Student: The target is a dirigent protein from Andropogoneae, possibly just one domain of it.

Target sequence: MAMNPPSSIVASMAAPVPAKFTKFTFRTLYIRRTDPGSKEMSQAGRPSDQLGRRNISDCPIYDGRGSNASLVGRIQGITVQIGNAHQLVTIVFETQRLKGSTLLTNGMVTAGSDEWAIYGGTGVFAMATGIIKRKNLADRTGGNTDELSMEVFCPVFG

Starting minibinder: MDIEVEIDLDAFSSDPEVQRQLRAFLRAKFGIDTSDMSDDEVVEAIRAVAEEQGPDGRVVLVIDLDGNILRVESA

Predicted structure:
């Protein structure tokens, strides 16, 4: 006689989903890629198709475009040509209560508007998910600034 | 800076600091004295002052990074 194993192991392995989230909304932030404090290094890709061409960057994020804007943090990482341009970066916060917390984000970089996934974080943003909406603000004077908005969801356990 | 934090009223209403902030909000914005109110009565007062827009009547607290309540919304 065949015995069916009990299903209790399967049920006990089902992790509870967090019942609640704290949502952070960042309405408008600016990555200043051509700021005097920006650091970028370019490395060539394969000559035939530019596979592996990359920029390594460490750029400031401000809460505005003017000289009176406050530093919020930095975006640090790499953009690499792998068919599309892929960005693999960490946002490191430097503003007061968020200082030292990070968001892990990934996405494509295009000439216009993009969405970048937030797939993790540290500190205040532990276990975060979310989305960044990016718009490149092409500048006739040679500046390069990305406008960001972010929605960040942090689970609350207990 | 434009950083807002949203938390669900029902999920956080028993937290003592949230209760303190709810009572401060009712006093500052509506002149309501909560000294004779239980925590549950404070929550019901918050629901009563929330703008009714959502089908569920779920209430969201919008707070700043310091925990101050900026507004209360029905979702």
């Amino acid at each position: 006689m065949a015995m069916n194993p009990p299903s209790s192991i399967v049920a006990s392995m089902a992790a509870p989903v967090p019942a609640k989230f704290t949502k952070f909304t960042f309405r408008t932030l600016y990555i200043r890629r051509t700021d005097p404090g920006s650091k970028e290094m370019s490395q060539a890709g394969r000559p035939s198709d530019q596979l592996g061409r990359r920029n390594i960057s460490d750029c400031p994020i401000y809460d505005g475009r003017g000289s009176n804007a406050s530093l919020v943090g930095r975006i640090q990482g790499i953009t690499v040509q792998i068919g599309n341009a892929h960005q693999l970066v960490t946002i490191v916060f430097e503003t007061q209560r968020l200082k030292g917390s990070t968001l892990l984000t990934n996405g494509m970089v295009t000439a216009g508007s993009d969405e970048w996934a937030i797939y993790g974080g540290t500190g205040v943003f532990a276990m975060a998910t979310g989305i960044i909406k990016r718009k490149n603000l092409a500048d006739r004077t040679g500046g390069n600034t990305d406008e960001l908005s972010m929605e960040v969801f942090c689970p609350v356990f207990g | 800076m434009d950083i807002e934090v949203e938390i669900d009223l029902d999920a956080f209403s028993s937290d003592p600091e949230v209760q303190r902030q709810l009572r401060a909000f009712l006093r500052a914005k509506f002149g309501i004295d909560t000294s004779d109110m239980s925590d549950d009565e404070v929550v019901e007062a918050i629901r009563a002052v929330a703008e009714e827009q959502g089908p569920d009547g779920r209430v969201v607290l919008v707070i700043d990074l310091d925990g101050n309540i900026l507004r209360v919304e029905s979702a």

Tutor: Nothing here has been measured: the structures and all changes in binding are computed predictions.

Student: What does M1R/E6Q do? The binder's M1 rests on target T95, while E6 lies against target K23 and hydrogen-bonds to it backbone to backbone.

Tutor: Predicted affinity hardly moves, so the starting design remains the parent, the best so far. R1 only grazes target R27, and Q6 keeps the contacts of E6. A bond between backbones needs no particular side chain, and the charge at position 6 seems dispensable.

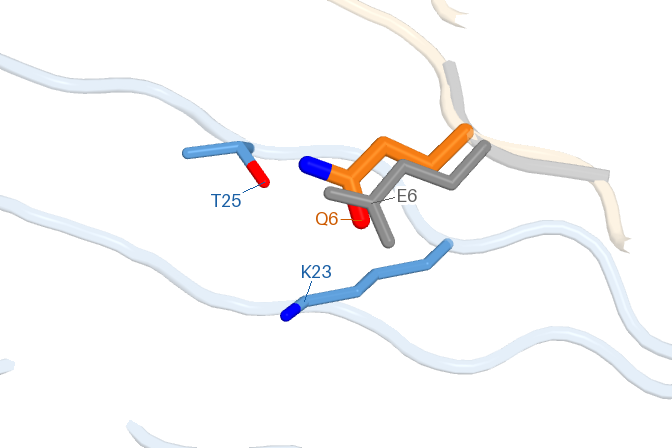
E6Q beside target K23 and T25, with the old side chain gray, the new one orange and target residues blue. Each close-up shows one of several predicted models, with close polar atoms joined by dashes; the text follows the consensus of the predictions, so the two can differ.

Student: And M1F/V5E/A11Y? Besides M1 on target T95, that changes V5, on target F24, and A11, whose backbone bonds to target K20.

Tutor: The calculation strongly disfavors it. F1 meets target R27, and Y11 touches K20 and V156. E5 sits against target T22 and F24 and forms a salt bridge with R97, which loses its bridge to binder D66. Placing a charge against an aromatic ring may be costly, though the mutations can't be separated.

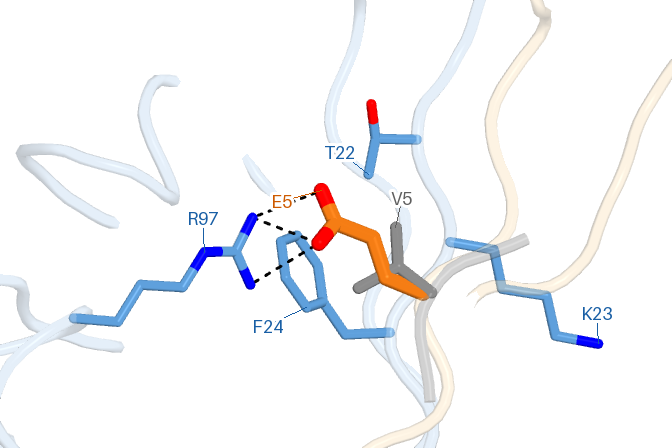
V5E with target T22, K23, F24 and R97.

Student: What about E4S/A11I/L65M? E4 has a backbone bond to target T25 and a salt bridge to R27, A11 touches target K20, and L65 leans on target L98.

Tutor: It comes out level in the prediction, and the parent stays. The binder shifts: S4 keeps only the backbone bond, I11 touches target K20 and V156, and M65 meets V72 and T95. Binder D66 loses its salt bridge too, but M1 and R58 find new contacts, which may compensate.

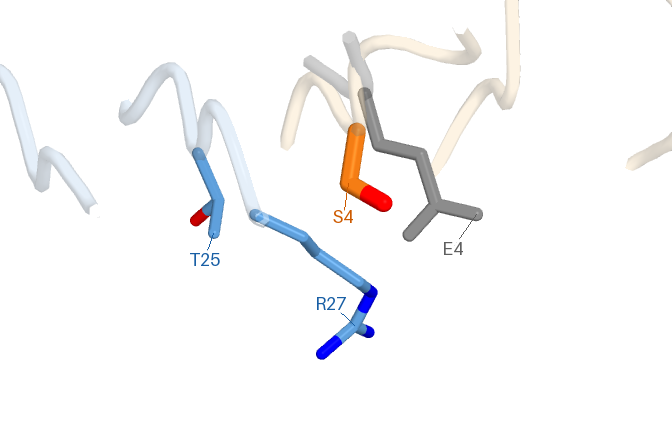
E4S with target T25 and R27.

Student: How does E6S/F12R fare? E6 runs alongside target K23, and F12 presses on target K20 and V156.

Tutor: This mutant is predicted to bind more weakly. S6 holds the backbone bond but no longer packs against K23, and R12 finds no lasting partner. Both give up nonpolar contact, and arginine may be unwelcome near the target's lysine.

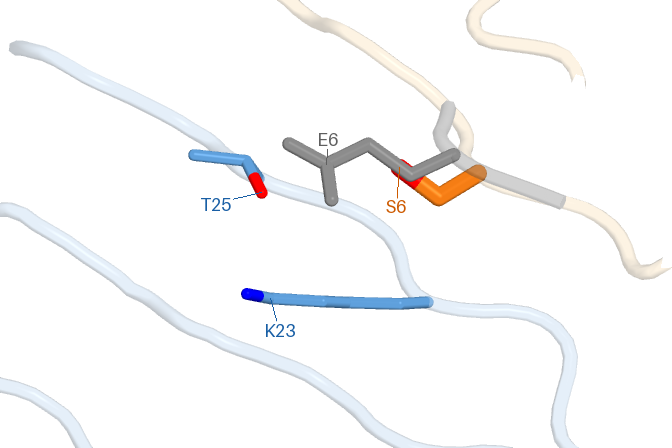
E6S with target K23 and T25.

Student: What happens with D8P/R20E/S74R? None of those binder residues has a steady hold on the target.

Tutor: That is a large predicted gain, and it becomes the parent. P8 now lies against target K20, while E20 and R74 stay out of contact. The pose shifts, bringing binder M1 onto target L29 and D63, with a backbone hydrogen bond to D63, although D2, E6 and L65 each lose contact they had. Proline may stiffen the first strand in a useful shape, but no single mutation can be credited.

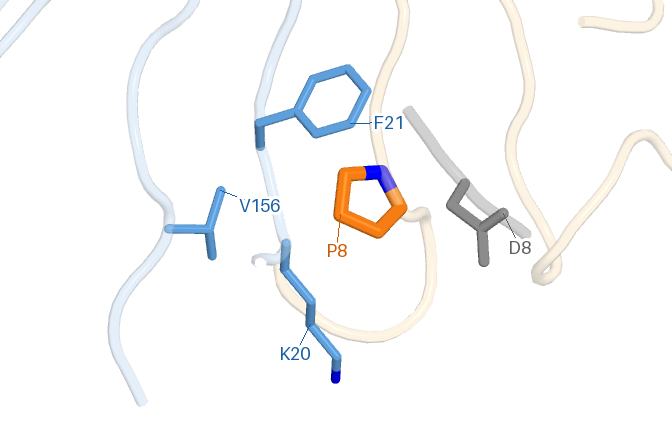
D8P with target K20, F21 and V156.

Student: From that parent, what of I3V/E6I/F12Y? I3 sits on target F26, E6 pairs with the backbone of target K23, and F12 touches target V156.

Tutor: Predicted affinity decreases sharply. V3 and I6 keep those partners, and Y12 adds a hydrogen bond to target T22. Elsewhere, binder M1 loses its bond to target D63, and binder R58 lets go of target F21, whose backbone it bonded in the parent. Perhaps the altered strand seats differently, loosening both ends of the interface.

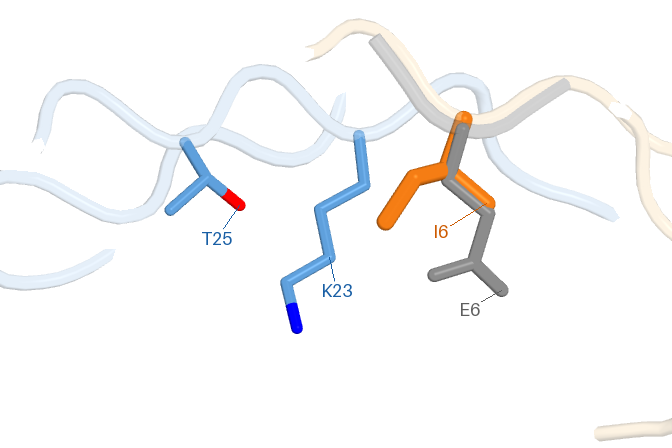
E6I with target K23 and T25.

Student: And D10S/F12Y/D40E? Of these, only F12 is in steady contact, with target V156.

Tutor: The calculation shows no real preference, so the parent is kept. Y12 again touches V156 and bonds to target T22, while S10 and E40 remain uninvolved. Tyrosine seems tolerated here, which points to I3V or E6I as the trouble in the previous mutant.

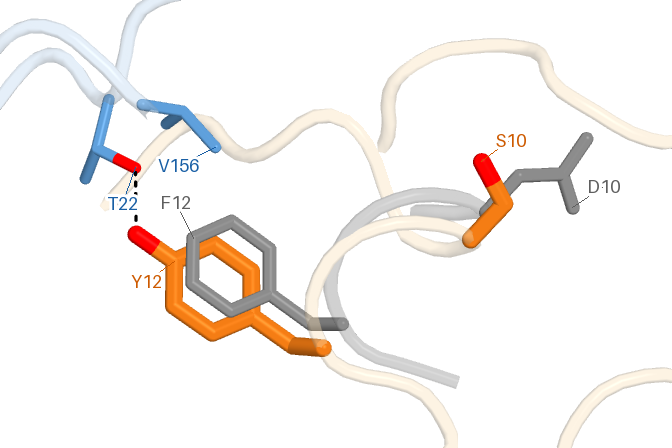
F12Y and D10S with target T22 and V156.

Student: What does V5L/E6W give? V5 rests on target F24, and E6 makes the backbone bond to target K23.

Tutor: A large predicted loss. The binder gets no reliable placement, so there are no new contacts to read. Enlarging neighboring side chains may prevent the binder's strand from pairing closely with the target's.

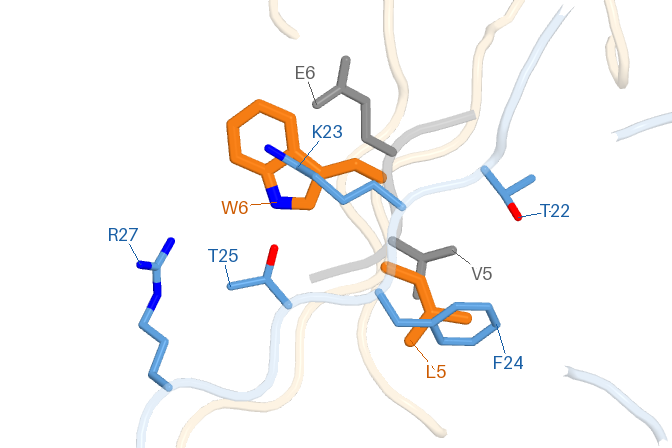
E6W and V5L with target T22, K23, F24, T25 and R27.

Student: How about M1S/V5L/R58E? M1 nestles against target F26, L29 and D63, V5 against F24, and R58 against F21, bonding to its backbone.

Tutor: It comes out far behind in the prediction. S1 loses touch with the target, L5 stays on F24, and E58 trades F21 for a salt bridge with target K20. That bridge apparently cannot make up for the lost packing, though V5L may share the blame.

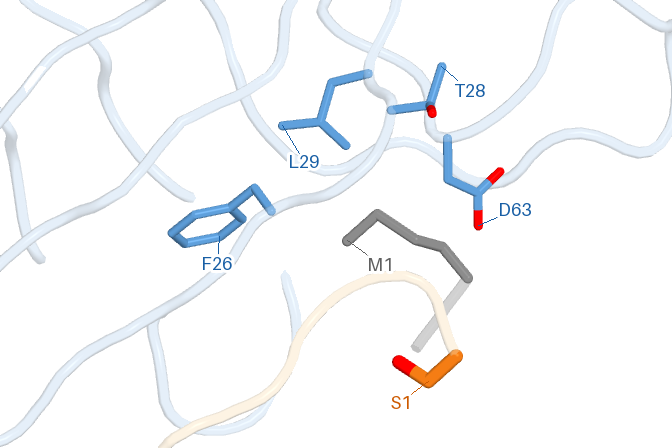
M1S with target F26, T28, L29 and D63.

Student: And I3K/I7V/Q21M? I3 contacts target F26, I7 contacts target T22, and the binder's Q21 just brushes target R97.

Tutor: The mutant is predicted to bind much more weakly, and its position on the target is uncertain. My first suspect is lysine, which brings a charge where isoleucine met a hydrophobic ring, but that is only an inference.

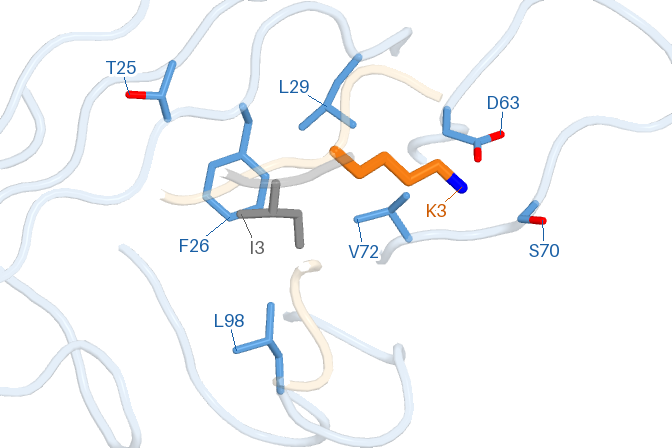
I3K, overlaid on the parent's pose, with target T25, F26, L29, D63, S70, V72 and L98.

Student: What about D36R/E51G? Both are binder loop residues with no steady target contact.

Tutor: Predicted affinity increases, and this is the new parent. R36 and G51 don't engage the target either, so the contacts offer no explanation. Reducing the binder's negative charge or changing how its loops turn could be responsible.

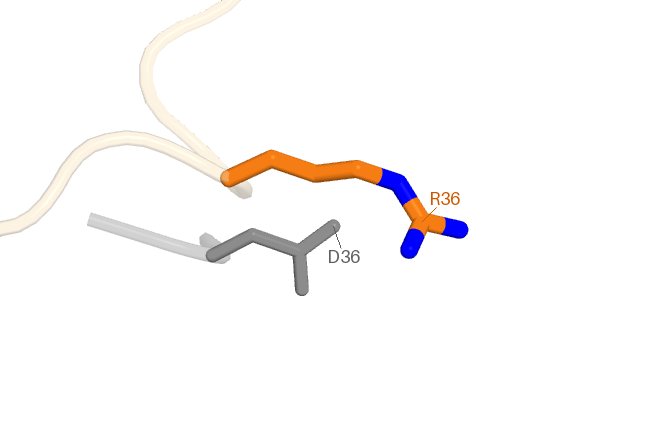
D36R, with no target residue near enough to be drawn.

Student: How does I3Y/R58I do? I3 lies on target F26, and R58 holds target F21 by packing and a hydrogen bond.

Tutor: It is heavily disfavored by the calculation. Y3 spreads across target F24, F26 and L98, and binder E6 and D10 gain salt bridges to target K23 and K20. I58, however, loses contact. Isoleucine's side chain cannot donate a hydrogen bond, and tyrosine may be too bulky; either could outweigh the additions.

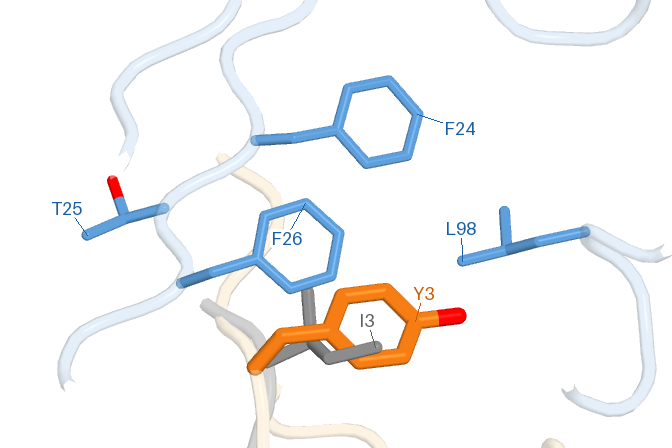
I3Y with target F24, T25, F26 and L98.

Student: And E4A/P8N/A11S? E4 bonds to the backbone of target T25 and bridges to R27. P8 lightly touches target K20 and F21, and A11 skims V156.

Tutor: This one falls behind in the prediction. A4 retains just the backbone bond, N8 has no steady contact, and S11 skims target K20 and V156. The earlier E4S mutant gave up the same salt bridge without a net cost, so losing proline's rigidity may matter here.

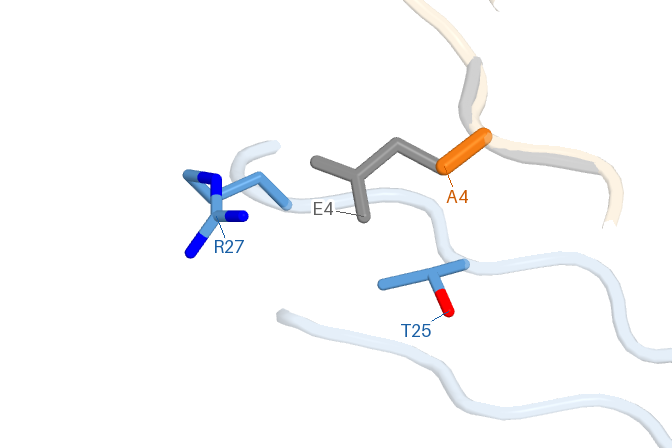
E4A with target T25 and R27.

Student: What comes of D66W/G67Q? The backbone of D66 bonds to target R97, which G67 grazes.

Tutor: There is a steep drop in predicted affinity. W66 lies on target Q96 instead, Q67 makes no lasting contact, and binder L65 leaves target V72. This loop may need glycine's freedom to turn, or an acidic residue near the arginine.

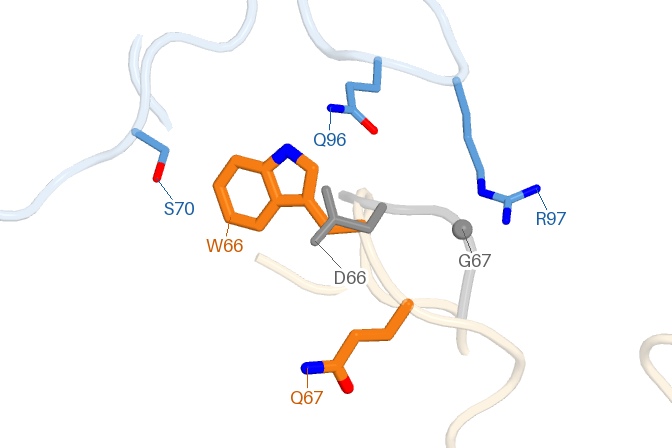
D66W and G67Q with target S70, Q96 and R97.

Student: What about E4L/R58K/L65K? E4 engages target T25 and R27, R58 holds target F21, and L65 sits on target V72 and T95.

Tutor: The result is a predicted loss. L4 keeps T25 but not R27, and K58 keeps the hydrogen bond to F21 but not the packing. K65 bonds to T95 through its backbone and swaps V72 for target S70, while binder M1 loses target F26 and its bond to D63. New polar contacts, including one from binder Q21 to target R97, seem a poor exchange.

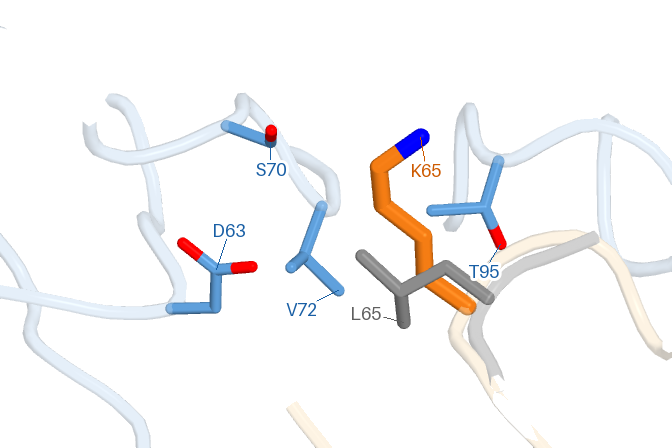
L65K with target D63, S70, V72 and T95.

Student: And E4D/E6R/F12Y? E4 pairs with target T25 and R27, E6 with K23, and F12 with V156.

Tutor: Much weaker binding is predicted. D4 preserves the salt bridge and Y12 stays on V156, but R6, though still bonded to K23, puts a positive charge near target R27. The pose shifts, and binder R58 and L65 lose target F21 and V72 respectively. Repulsion is a plausible contributor, as is aspartate's shorter reach.

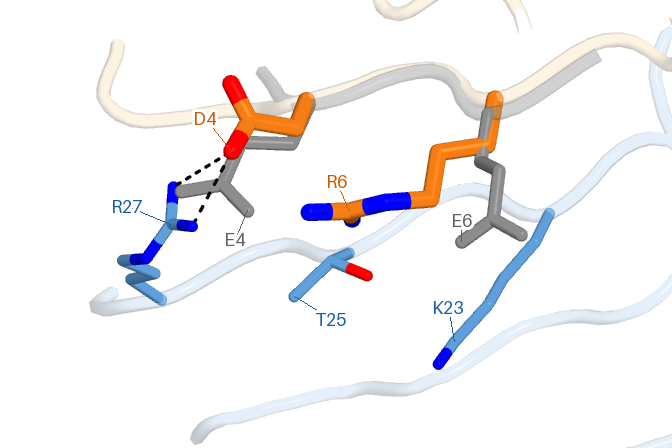
E4D and E6R with target K23, T25 and R27.

Student: How does E4Y/D66E compare? E4 has its backbone bond to target T25 and salt bridge to R27, and D66 bonds through its backbone to target R97.

Tutor: Predicted binding is essentially unchanged, and the parent stands. Both backbone bonds survive, and Y4 lies against R27 and hydrogen-bonds to it. Tyrosine can apparently stand in for the salt bridge, while E66 conserves the loop's charge.

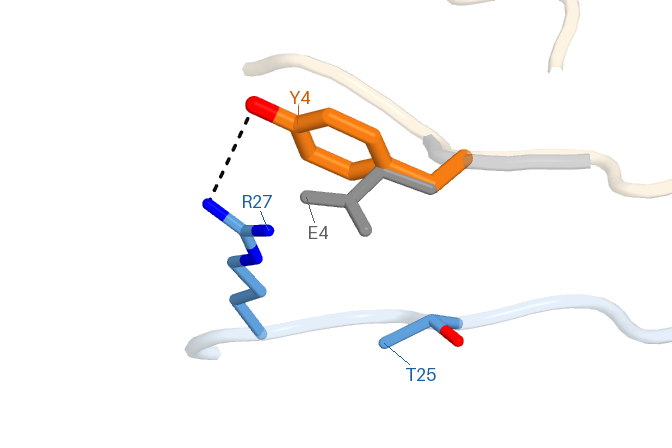
E4Y with target T25 and R27.

Student: And I3R/E4D/I7A? I3 rests on target F26, E4 meets target T25 and R27, and I7 touches target T22.

Tutor: It ends up far behind in the prediction, without a dependable pose. As with I3K/I7V/Q21M, position 3 becomes charged while position 7 shrinks. Either might undo the strand's hydrophobic packing, and E4D may contribute.

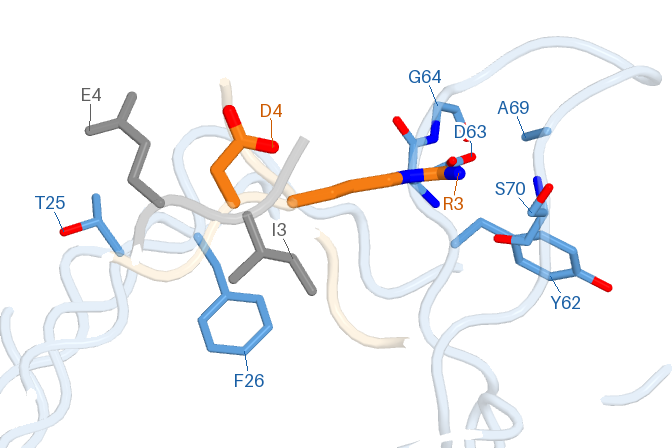
I3R and E4D, overlaid on the parent's pose, with target T25, F26, Y62, D63, G64, A69 and S70.

Student: Which design is best overall?

Tutor: The one carrying D8P/R20E/S74R and D36R/E51G. It is predicted to bind far more tightly than the start, with a confidently modelled interface.

Final minibinder: MDIEVEIPLDAFSSDPEVQEQLRAFLRAKFGIDTSRMSDDEVVEAIRAVAGEQGPDGRVVLVIDLDGNILRVERA

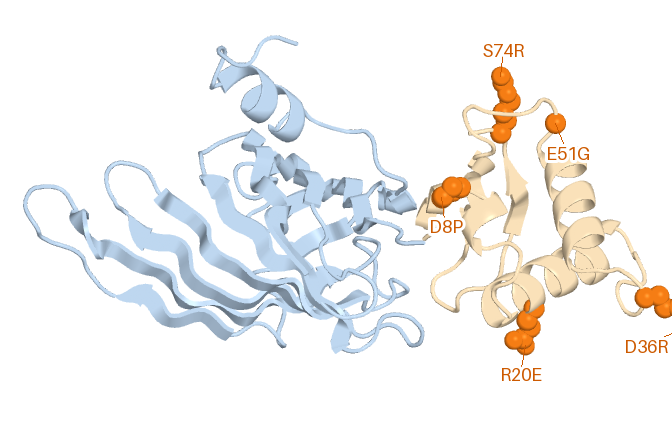
The final complex, with the target pale blue, the binder pale orange and side chains that differ from the start as orange spheres.

Student: So what does this target want from a binder?

Tutor: The predictions favor a strand running along the target's own, with the backbones of binder residues 4 and 6 bonded to target T25 and K23. Modest hydrophobic side chains support it: I3 on target F26, V5 on F24 and I7 on T22. Position 4 suits glutamate or tyrosine facing target R27, and position 6 glutamate or glutamine.

Around that strand, they favor binder M1 against target F26, L29 and D63, an aromatic ring at position 12 on target V156, and R58 on target F21. The binder's 65–67 loop does well with a nonpolar residue on target V72 and T95, followed by an acid near R97 and a glycine. Keep P8 and the mutations away from the interface too, though their separate contributions are unknown.

The calculations argue against charges at positions 3 and 5, bulkier residues at 3, 5 or 6, arginine at 6 or 12, and trading packing for extra salt bridges. Since the mutations came in groups, these warnings apply most firmly to the combinations tried.